Client: The target is the plasmid stabilization system protein ParE: MYRISITAQAQAEADAAYAWMYEHISPIFAEKWYQQLFENIETLTRHPNRCPIASESHKFPVEIRELLYGRSKHSKHRILFTVADDVVQILYVRHTARDEEES

The starting nanobody, numbered sequentially along its chain, is: QVQLQESGGGLVQAGGSLRLSCAASGSIGSIDAMGWYRQAPGKEREFVAGILDSGSTTYADSVKGRFTISRDNDTVYLQMNSLKPEDTAVYYCAALISDPRYGGALKSYWGQGTQVTVSS

A model of the two together, with the target as the first chain:
């Protein structure tokens, strides 16, 4: 239904999170996390508007929504995206603990 | 340095039309998205319309069918038709830009705003 487009920023953030988990948790954990991240992104091909508007949406030129992803509270990430026509564009992949510490 | 400059605001009677423009200038890599927000006195700033570099568009429900966003290179336009007094606000342009000087990081840039006043 919707087509997924991933920005260079989002891809870079996903890769950085993978690399960090690979080094600081385990290669097996990092591999599973990475595969499941993209599986979760693919769920946005259907009903992406089910996801709530992100609290910082007003800081961006387009409305952004968030999808929470993670196996535990230590690995939870926010997939930040916008919906326009039949496109879901993934803008960022950010760890939830980083945002909580800043607020 | 990136700058956004709005133009085209003004006073118009209800039912009338205006076309806003916003040009991005400076050392920029690519513009991933551009859009418009508006803020009326005493209200929170609200999203109006956005356009992705693919050409895909999105609109707030309050303006669908009346407003059209379009883009030509580094300039975004907002065609506002069938204007109502409730459309009175300062309209702000914004852009999400991948800046190669910062490793390709996506950053939001904002214009200074242009006043649109719709009289009944």
């Amino acid at each position: 239904m919707y087509r997924i487009s991933i920005t260079a920023q989002a891809q870079a953030e996903a890769d950085a999170a993978y690399a960090w988990m690979y080094e600081h948790i385990s290669p097996i954990f990092a591999e599973k996390w990475y595969q499941q991240l993209f599986e979760n992104i693919e769920t946005l091909t259907r009903h992406p508007n089910r996801c709530p508007i992100a609290s910082e949406s007003h800081k961006f030129p387009v409305e952004i929504r968030e999808l929470l992803y993670g196996r535990s509270k230590h690995s939870k990430h926010r997939i930040l995206f916008t919906v326009a026509d039949d496109v879901v564009q993934i803008l960022y992949v950010r760890h939830t603990a980083r945002d909580e510490e800043e607020s | 340095q990136v700058q956004l400059q709005e133009s085209g605001g003004g006073l118009v009677q209800a039912g009338g039309s205006l076309r806003l423009s916003c040009a991005a200038s400076g050392s920029i890599g690519s513009i991933d998205a551009m859009g418009w927000y508006r803020q009326a006195p005493g209200k929170e700033r609200e999203f109006v319309a956005g356009i992705l570099d693919s050409g895909s568009t999105t609109y707030a429900d309050s303006v669908k069918g009346r407003f059209t966003i379009s883009r030509d290179n580094d300039t975004v336009y907002l065609q506002m038709n069938s204007l109502k007094p409730e459309d009175t606000a300062v309209y702000y342009c914004a852009a999400l830009i991948s800046d190669p000087r910062y490793g390709g990081a996506l950053k939001s840039y904002w214009g200074q705003g242009t006043q649109v006043t719709v009289s009944s």

Consultant: Every structure and binding effect discussed here is computed rather than measured.

Client: How does L52M alter the way the nanobody recognises ParE?

Consultant: Predicted recognition worsens sharply. In the parent, L52 in CDR2 rests against the target's strand residues T82, A84 and Q89. With methionine, no reliable binding arrangement emerges, so there are no new contacts to compare. Leucine's compact, branched shape may suit that surface better than a longer, flexible chain.

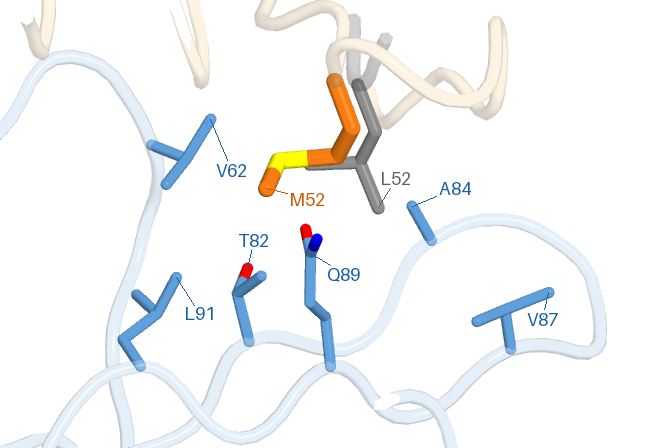
The L52M site is shown with the old side chain in gray, the new one in orange and target residues, including T82, A84 and Q89, in blue. Only one of the repeated predictions is pictured each time, with dashes for its possible hydrogen bonds; the description keeps to bonds found in a majority of the models.

Client: Is the mutant with G35H and L106V predicted to bind more strongly?

Consultant: No, it appears to bind far more weakly, and its placement is uncertain. The parent's G35 in CDR1 just grazes target P61. Its L106 in CDR3 lies against target T7, Q9 and Y92, with backbone hydrogen bonds to Q9 and Y92. Histidine could crowd the proline and valine could fall short, but this pair cannot separate the effects.

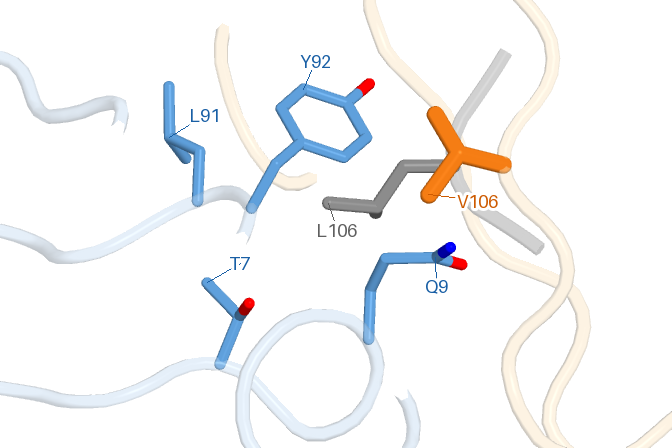
L106V is shown near target T7, Q9 and Y92, with the mutant laid onto the parent's pose.

Client: Does G35W alone help or hurt?

Consultant: It hurts badly in the prediction, leaving no dependable docking. Glycine has no side chain, yet it already reaches the edge of target P61. The likely reading is that the target's loop needs this space, and a bulky indole ring gets in its way.

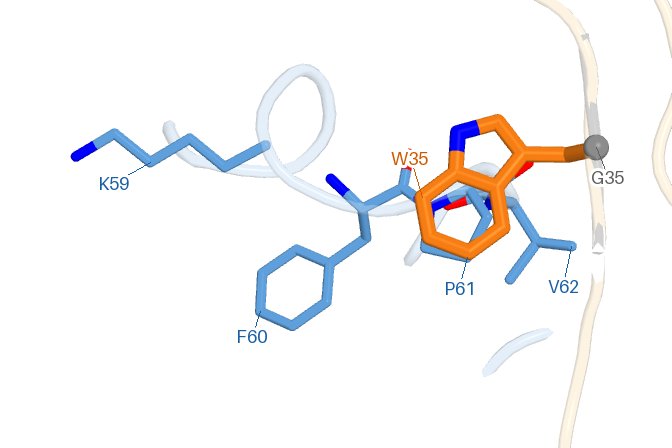
G35W is shown near target F60, P61 and V62, with the mutant laid onto the parent's pose.

Client: How would you rate L96N as a modification?

Consultant: Very harmful, most likely: the modelled complex loses any clear arrangement. L96 in CDR3 nestles against target F60, P61 and L91, all nonpolar. Asparagine is similar in size, but burying its amide there would probably cost hydrogen bonds to water without supplying replacements.

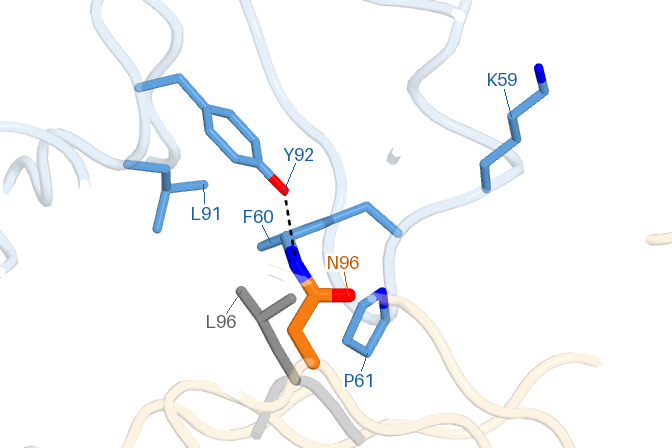
L96N is shown with target F60, P61 and L91.

Client: Does the mutant with G50L and L52I bind less well than the parent?

Consultant: Yes, it is predicted to bind much less well, with no trustworthy placement. G50 in CDR2 skims target P61 and V62, so leucine may not fit there. Isoleucine at 52 moves the branch closer to the backbone, which could disturb the fit against target T82, A84 and Q89. Either or both could be responsible.

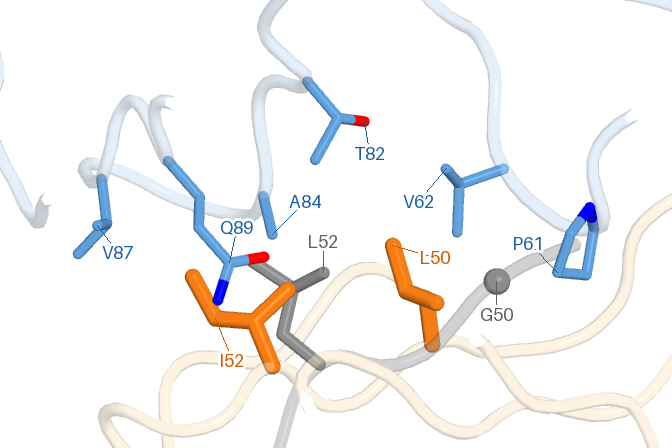
G50L and L52I are shown with target P61, V62, T82, A84 and Q89.

Client: How do S56F and L106Y together alter recognition?

Consultant: Computed recognition worsens greatly, and the binding geometry is unresolved. The small S56 in CDR2 sits against target A84 and D85, while L106 fits beside target T7, Q9 and Y92. An aromatic ring might overcrowd either site, though neither substitution is tested alone.

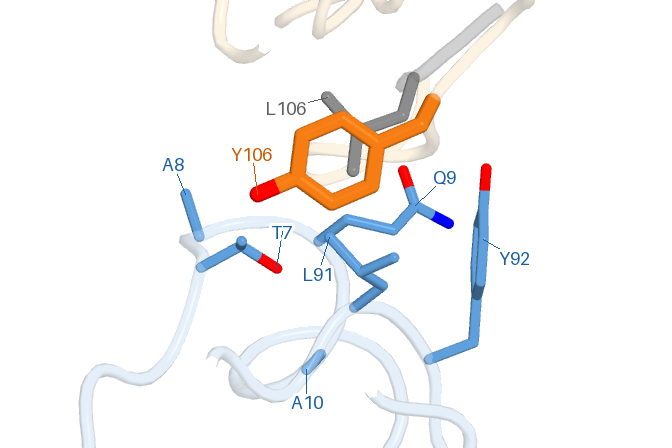
L106Y is shown near target T7, Q9 and Y92, with the mutant laid onto the parent's pose.

Client: Is the L106I mutant predicted to bind more strongly?

Consultant: No, it appears far weaker, with no convincing bound position. Isoleucine matches leucine in size and greasiness, so shape is the probable cause. Branching next to the backbone may spoil the fit against target T7, Q9 and Y92, or strain the backbone hydrogen bonds made at this position.

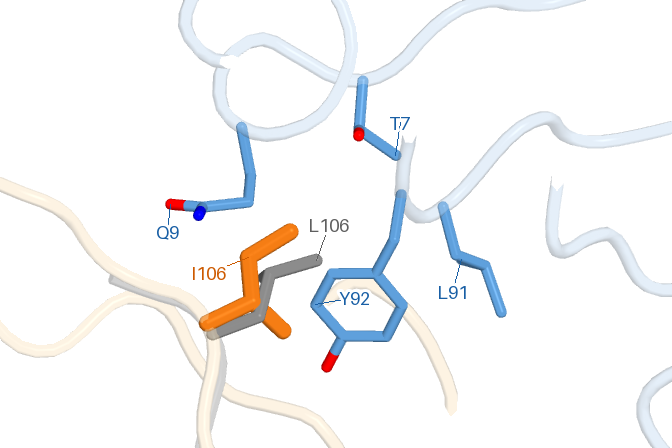
L106I is shown with target T7, Q9, L91 and Y92.

Client: Do D32L and G103N together help or hurt?

Consultant: They help, by prediction, and this mutant becomes the parent. In CDR1, L32 only brushes target T7 and Q89, as the aspartate does. In CDR3, N103 lightly meets target A8 and A12, where glycine has no consistent contact. Meanwhile, the nanobody's L106 loses its contact with T7 and its backbone hydrogen bond to Y92. Shedding a charge or stiffening CDR3 might contribute, but the contacts do not explain the gain, and neither substitution can take sole credit.

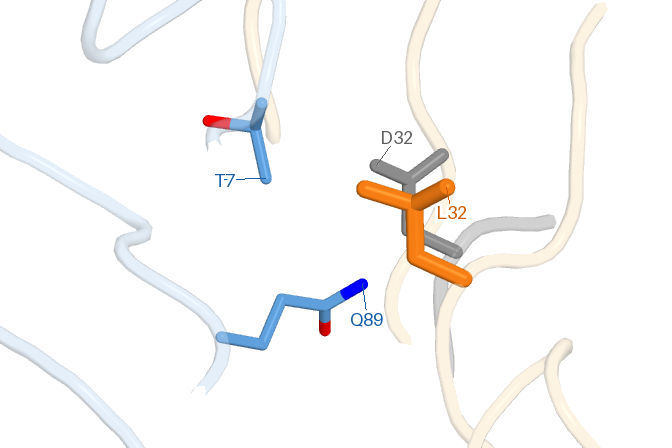
D32L is shown with target T7 and Q89.

Client: How would you rate T58S?

Consultant: Neutral, most likely, in the computed comparison, so the parent keeps T58. Both threonine and serine at this CDR2 position touch target A84, which suggests the methyl group is dispensable. The nanobody's A33 loses contact with target V62, at no evident cost.

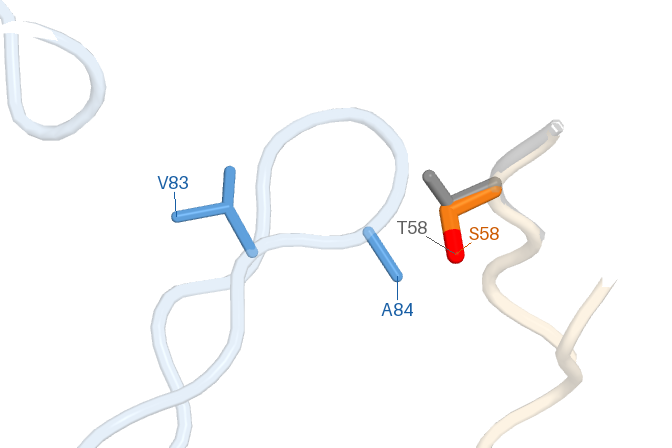
T58S is shown with target V83 and A84.

Client: Does the S54V mutant bind less well than the parent?

Consultant: Yes, less well, according to the prediction. Either residue at this CDR2 position makes only glancing contact with target R3 and V87. The losses lie elsewhere: the nanobody's L52 parts from target T82, and its L96 from target F60. Valine may nudge the loop out of shape while burying little of its own surface.

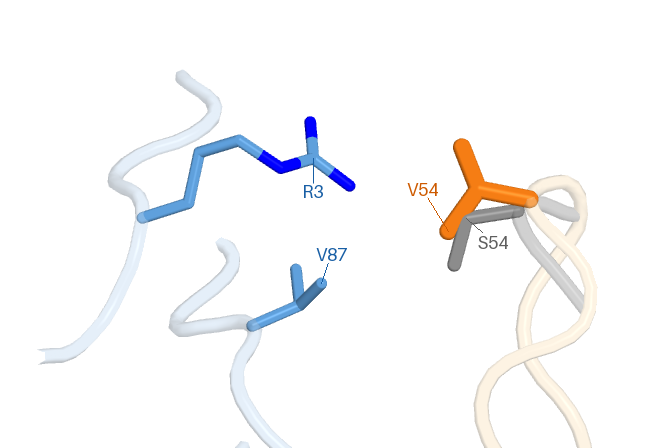
S54V is shown with target R3 and V87.

Client: How does T57R alter recognition?

Consultant: Predicted recognition is essentially unchanged, and T57 stays. This CDR2 residue hydrogen bonds to target D85 through its backbone, including a backbone-to-backbone link, and arginine keeps that arrangement. No salt bridge to the aspartate appears, so the side chain seems to matter little.

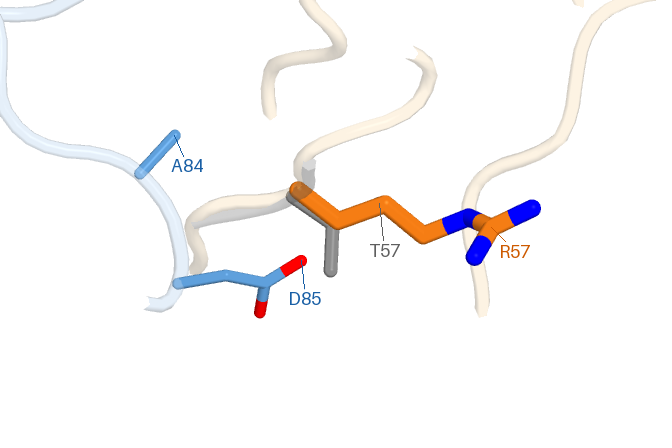
T57R is shown with target A84 and D85.

Client: Is the A94W mutant predicted to bind more strongly?

Consultant: No, it appears drastically weaker and finds no well-defined position on the target. A94, at the base of CDR3, already touches target P61 with just a methyl group. As at nanobody position 35, tryptophan probably fills the hollow that the proline needs.

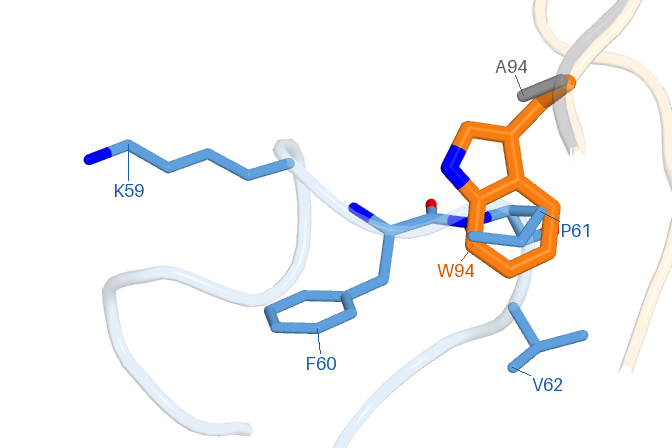
A94W is shown near target F60 and P61, with the mutant laid onto the parent's pose.

Client: Does S108V help or hurt?

Consultant: It is predicted to help, and it joins D32L and G103N in the parent. S108 in CDR3 hydrogen bonds to the backbone of target K59. Valine gives that up and instead leans against target F60 and P61, and a hydrogen bond also appears between the nanobody's D53 and target Q89. Covering those nonpolar rings is plausibly worth more than the serine's bond, which water could equally supply.

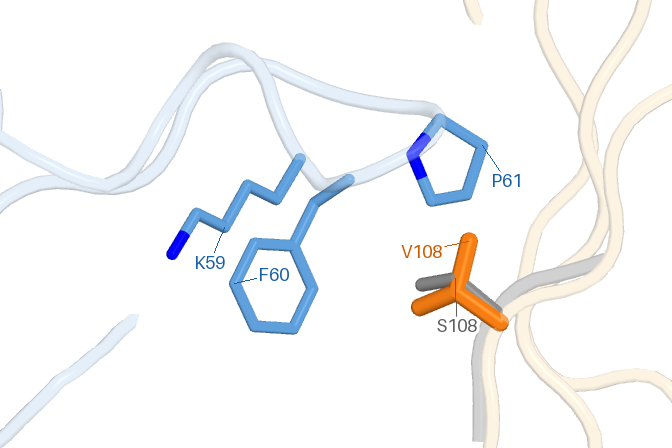
S108V is shown with target K59, F60 and P61.

Client: How would you rate G50S?

Consultant: Very harmful, most likely, although the modelled complex still forms. Where glycine skims target P61 and V62, serine presses on V62, and the nanobody's T58 gains a hydrogen bond to the backbone of target V83. However, its A33 loses target V62, L52 loses T82, and D53 loses the bond to Q89. Even a small side chain here seems to push the surfaces out of register.

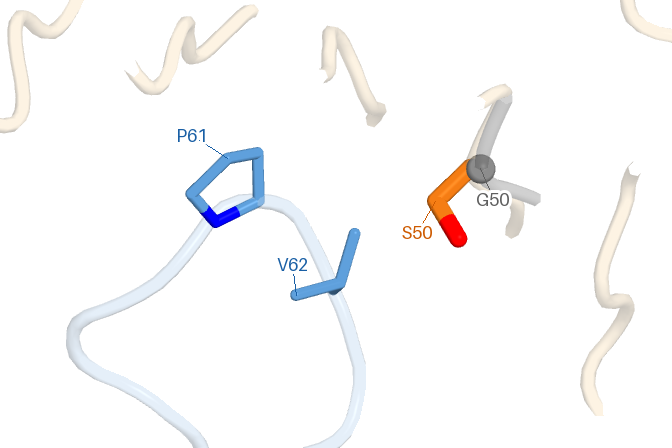
G50S is shown with target P61 and V62.

Client: Does the S54L mutant bind less well than the parent?

Consultant: Yes, its predicted binding is weaker. Serine just reaches target V87, whereas leucine makes no lasting contact, and the neighbouring D53 loses its hydrogen bond to target Q89. As with valine, a nonpolar group here seems to find little to bury against and may unsettle CDR2.

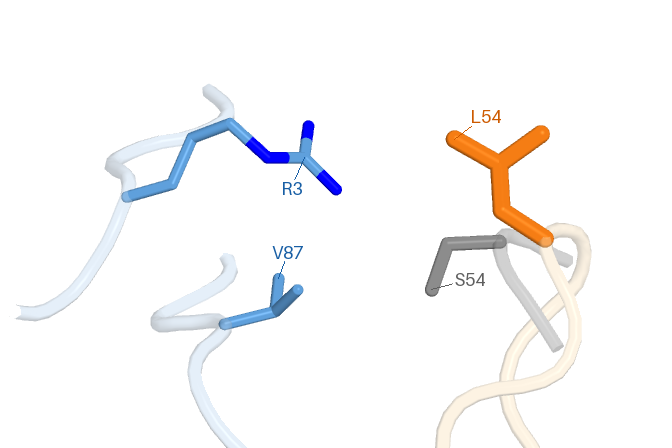
S54L is shown with target R3 and V87.

Client: How does S56V alter recognition?

Consultant: Modelled recognition worsens severely, with no credible docked arrangement. In the current parent, S56 is tucked against target A84, D85 and V87, right beside the backbone link from the nanobody's T57 to D85. Valine's branched, nonpolar side chain may be too wide for that spot. Crowding would also fit the earlier mutant containing S56F.

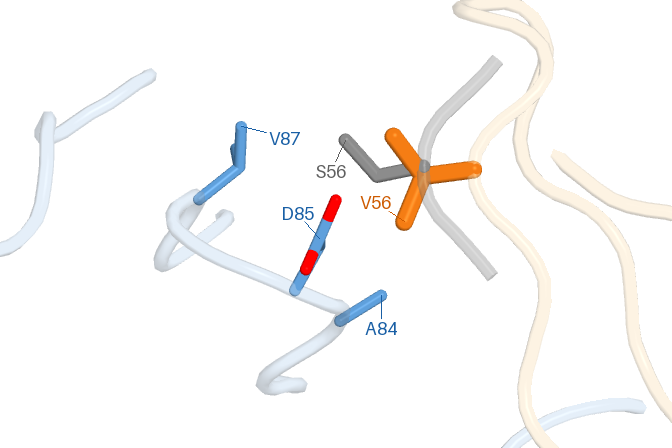
S56V is shown with target A84, D85 and V87.

Client: Is the L106Q mutant predicted to bind more strongly?

Consultant: Yes, it appears to bind more strongly, and L106Q is carried into the parent. Leucine lies against target Q9, L91 and Y92, with a backbone hydrogen bond to Q9. Glutamine keeps that bond, rests against T7, Q9 and Y92, and adds hydrogen bonds to T7, Y92 and the backbone of L91. The site evidently offers polar partners that leucine's side chain cannot use. Like leucine, glutamine is slim near the backbone, whereas isoleucine and valine branch there, and it lacks tyrosine's bulk.

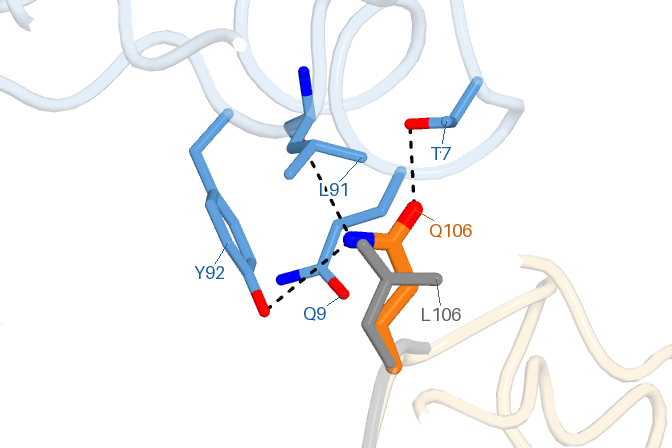
L106Q is shown with target T7, Q9, L91 and Y92.

Client: Does L32I help or hurt?

Consultant: Neither, as predicted binding is about the same, and L32 remains. Leucine now sits against target T7, while isoleucine makes only faint contact with T7, Q89 and L91. This position seems loose enough to accept either shape.

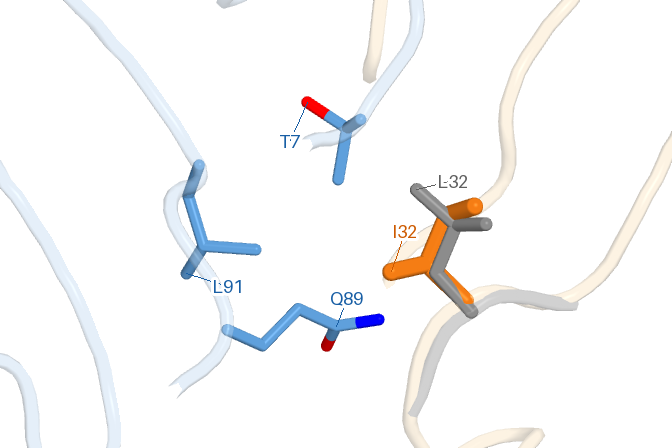
L32I is shown with target T7, Q89 and L91.

Client: How would you rate A105T?

Consultant: Neutral, most likely, with comparable computed binding, so A105 is kept. Alanine and threonine at this CDR3 position both merely graze target Q9. The added hydroxyl forms no hydrogen bond to the target and probably faces water.

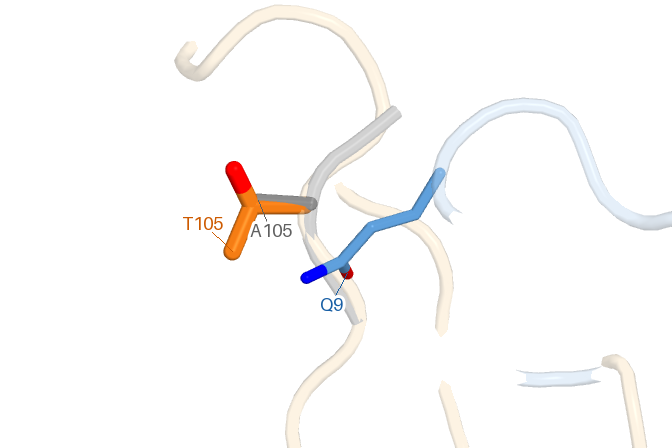
A105T is shown with target Q9.

Client: Which design comes out best overall?

Consultant: The one carrying D32L, G103N, L106Q and S108V, which is predicted to bind far better than the starting nanobody and has a confidently modelled interface: QVQLQESGGGLVQAGGSLRLSCAASGSIGSILAMGWYRQAPGKEREFVAGILDSGSTTYADSVKGRFTISRDNDTVYLQMNSLKPEDTAVYYCAALISDPRYNGAQKVYWGQGTQVTVSS

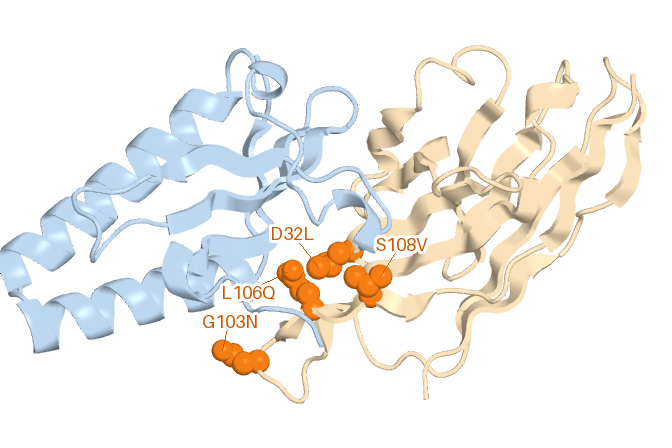
The whole final complex is shown with the target in pale blue, the nanobody in pale orange and the side chains that differ from the start as orange spheres.

Client: So what does this target want from a binder?

Consultant: The predictions favor a close, largely nonpolar cradle for the target's F60, P61 and V62 loop. Nanobody L96 and V108 supply hydrophobic cover, while G35, G50 and A94 leave room. Framework residues Y37, R45, F47 and W110 also grip this stretch of the target, with Y37 and R45 hydrogen bonding to its backbone, though none is varied here.

Along the target's T82 to Q89 segment, they favor leucine at nanobody position 52, small polar serines at 54 and 56, the bond from D53 to Q89, and the backbone link from position 57 to D85. Beside target T7, Q9 and Y92, they favor glutamine at 106, which both fits and hydrogen bonds. Nanobody positions 32, 57, 58 and 105 tolerate the alternatives tried.

The things to avoid are bulk at nanobody positions 35 and 94, even a small side chain at 50, a polar residue at 96, and greasy replacements at 54 and 56. Seemingly mild swaps also need caution, since L52M and L106I each bring a large predicted loss.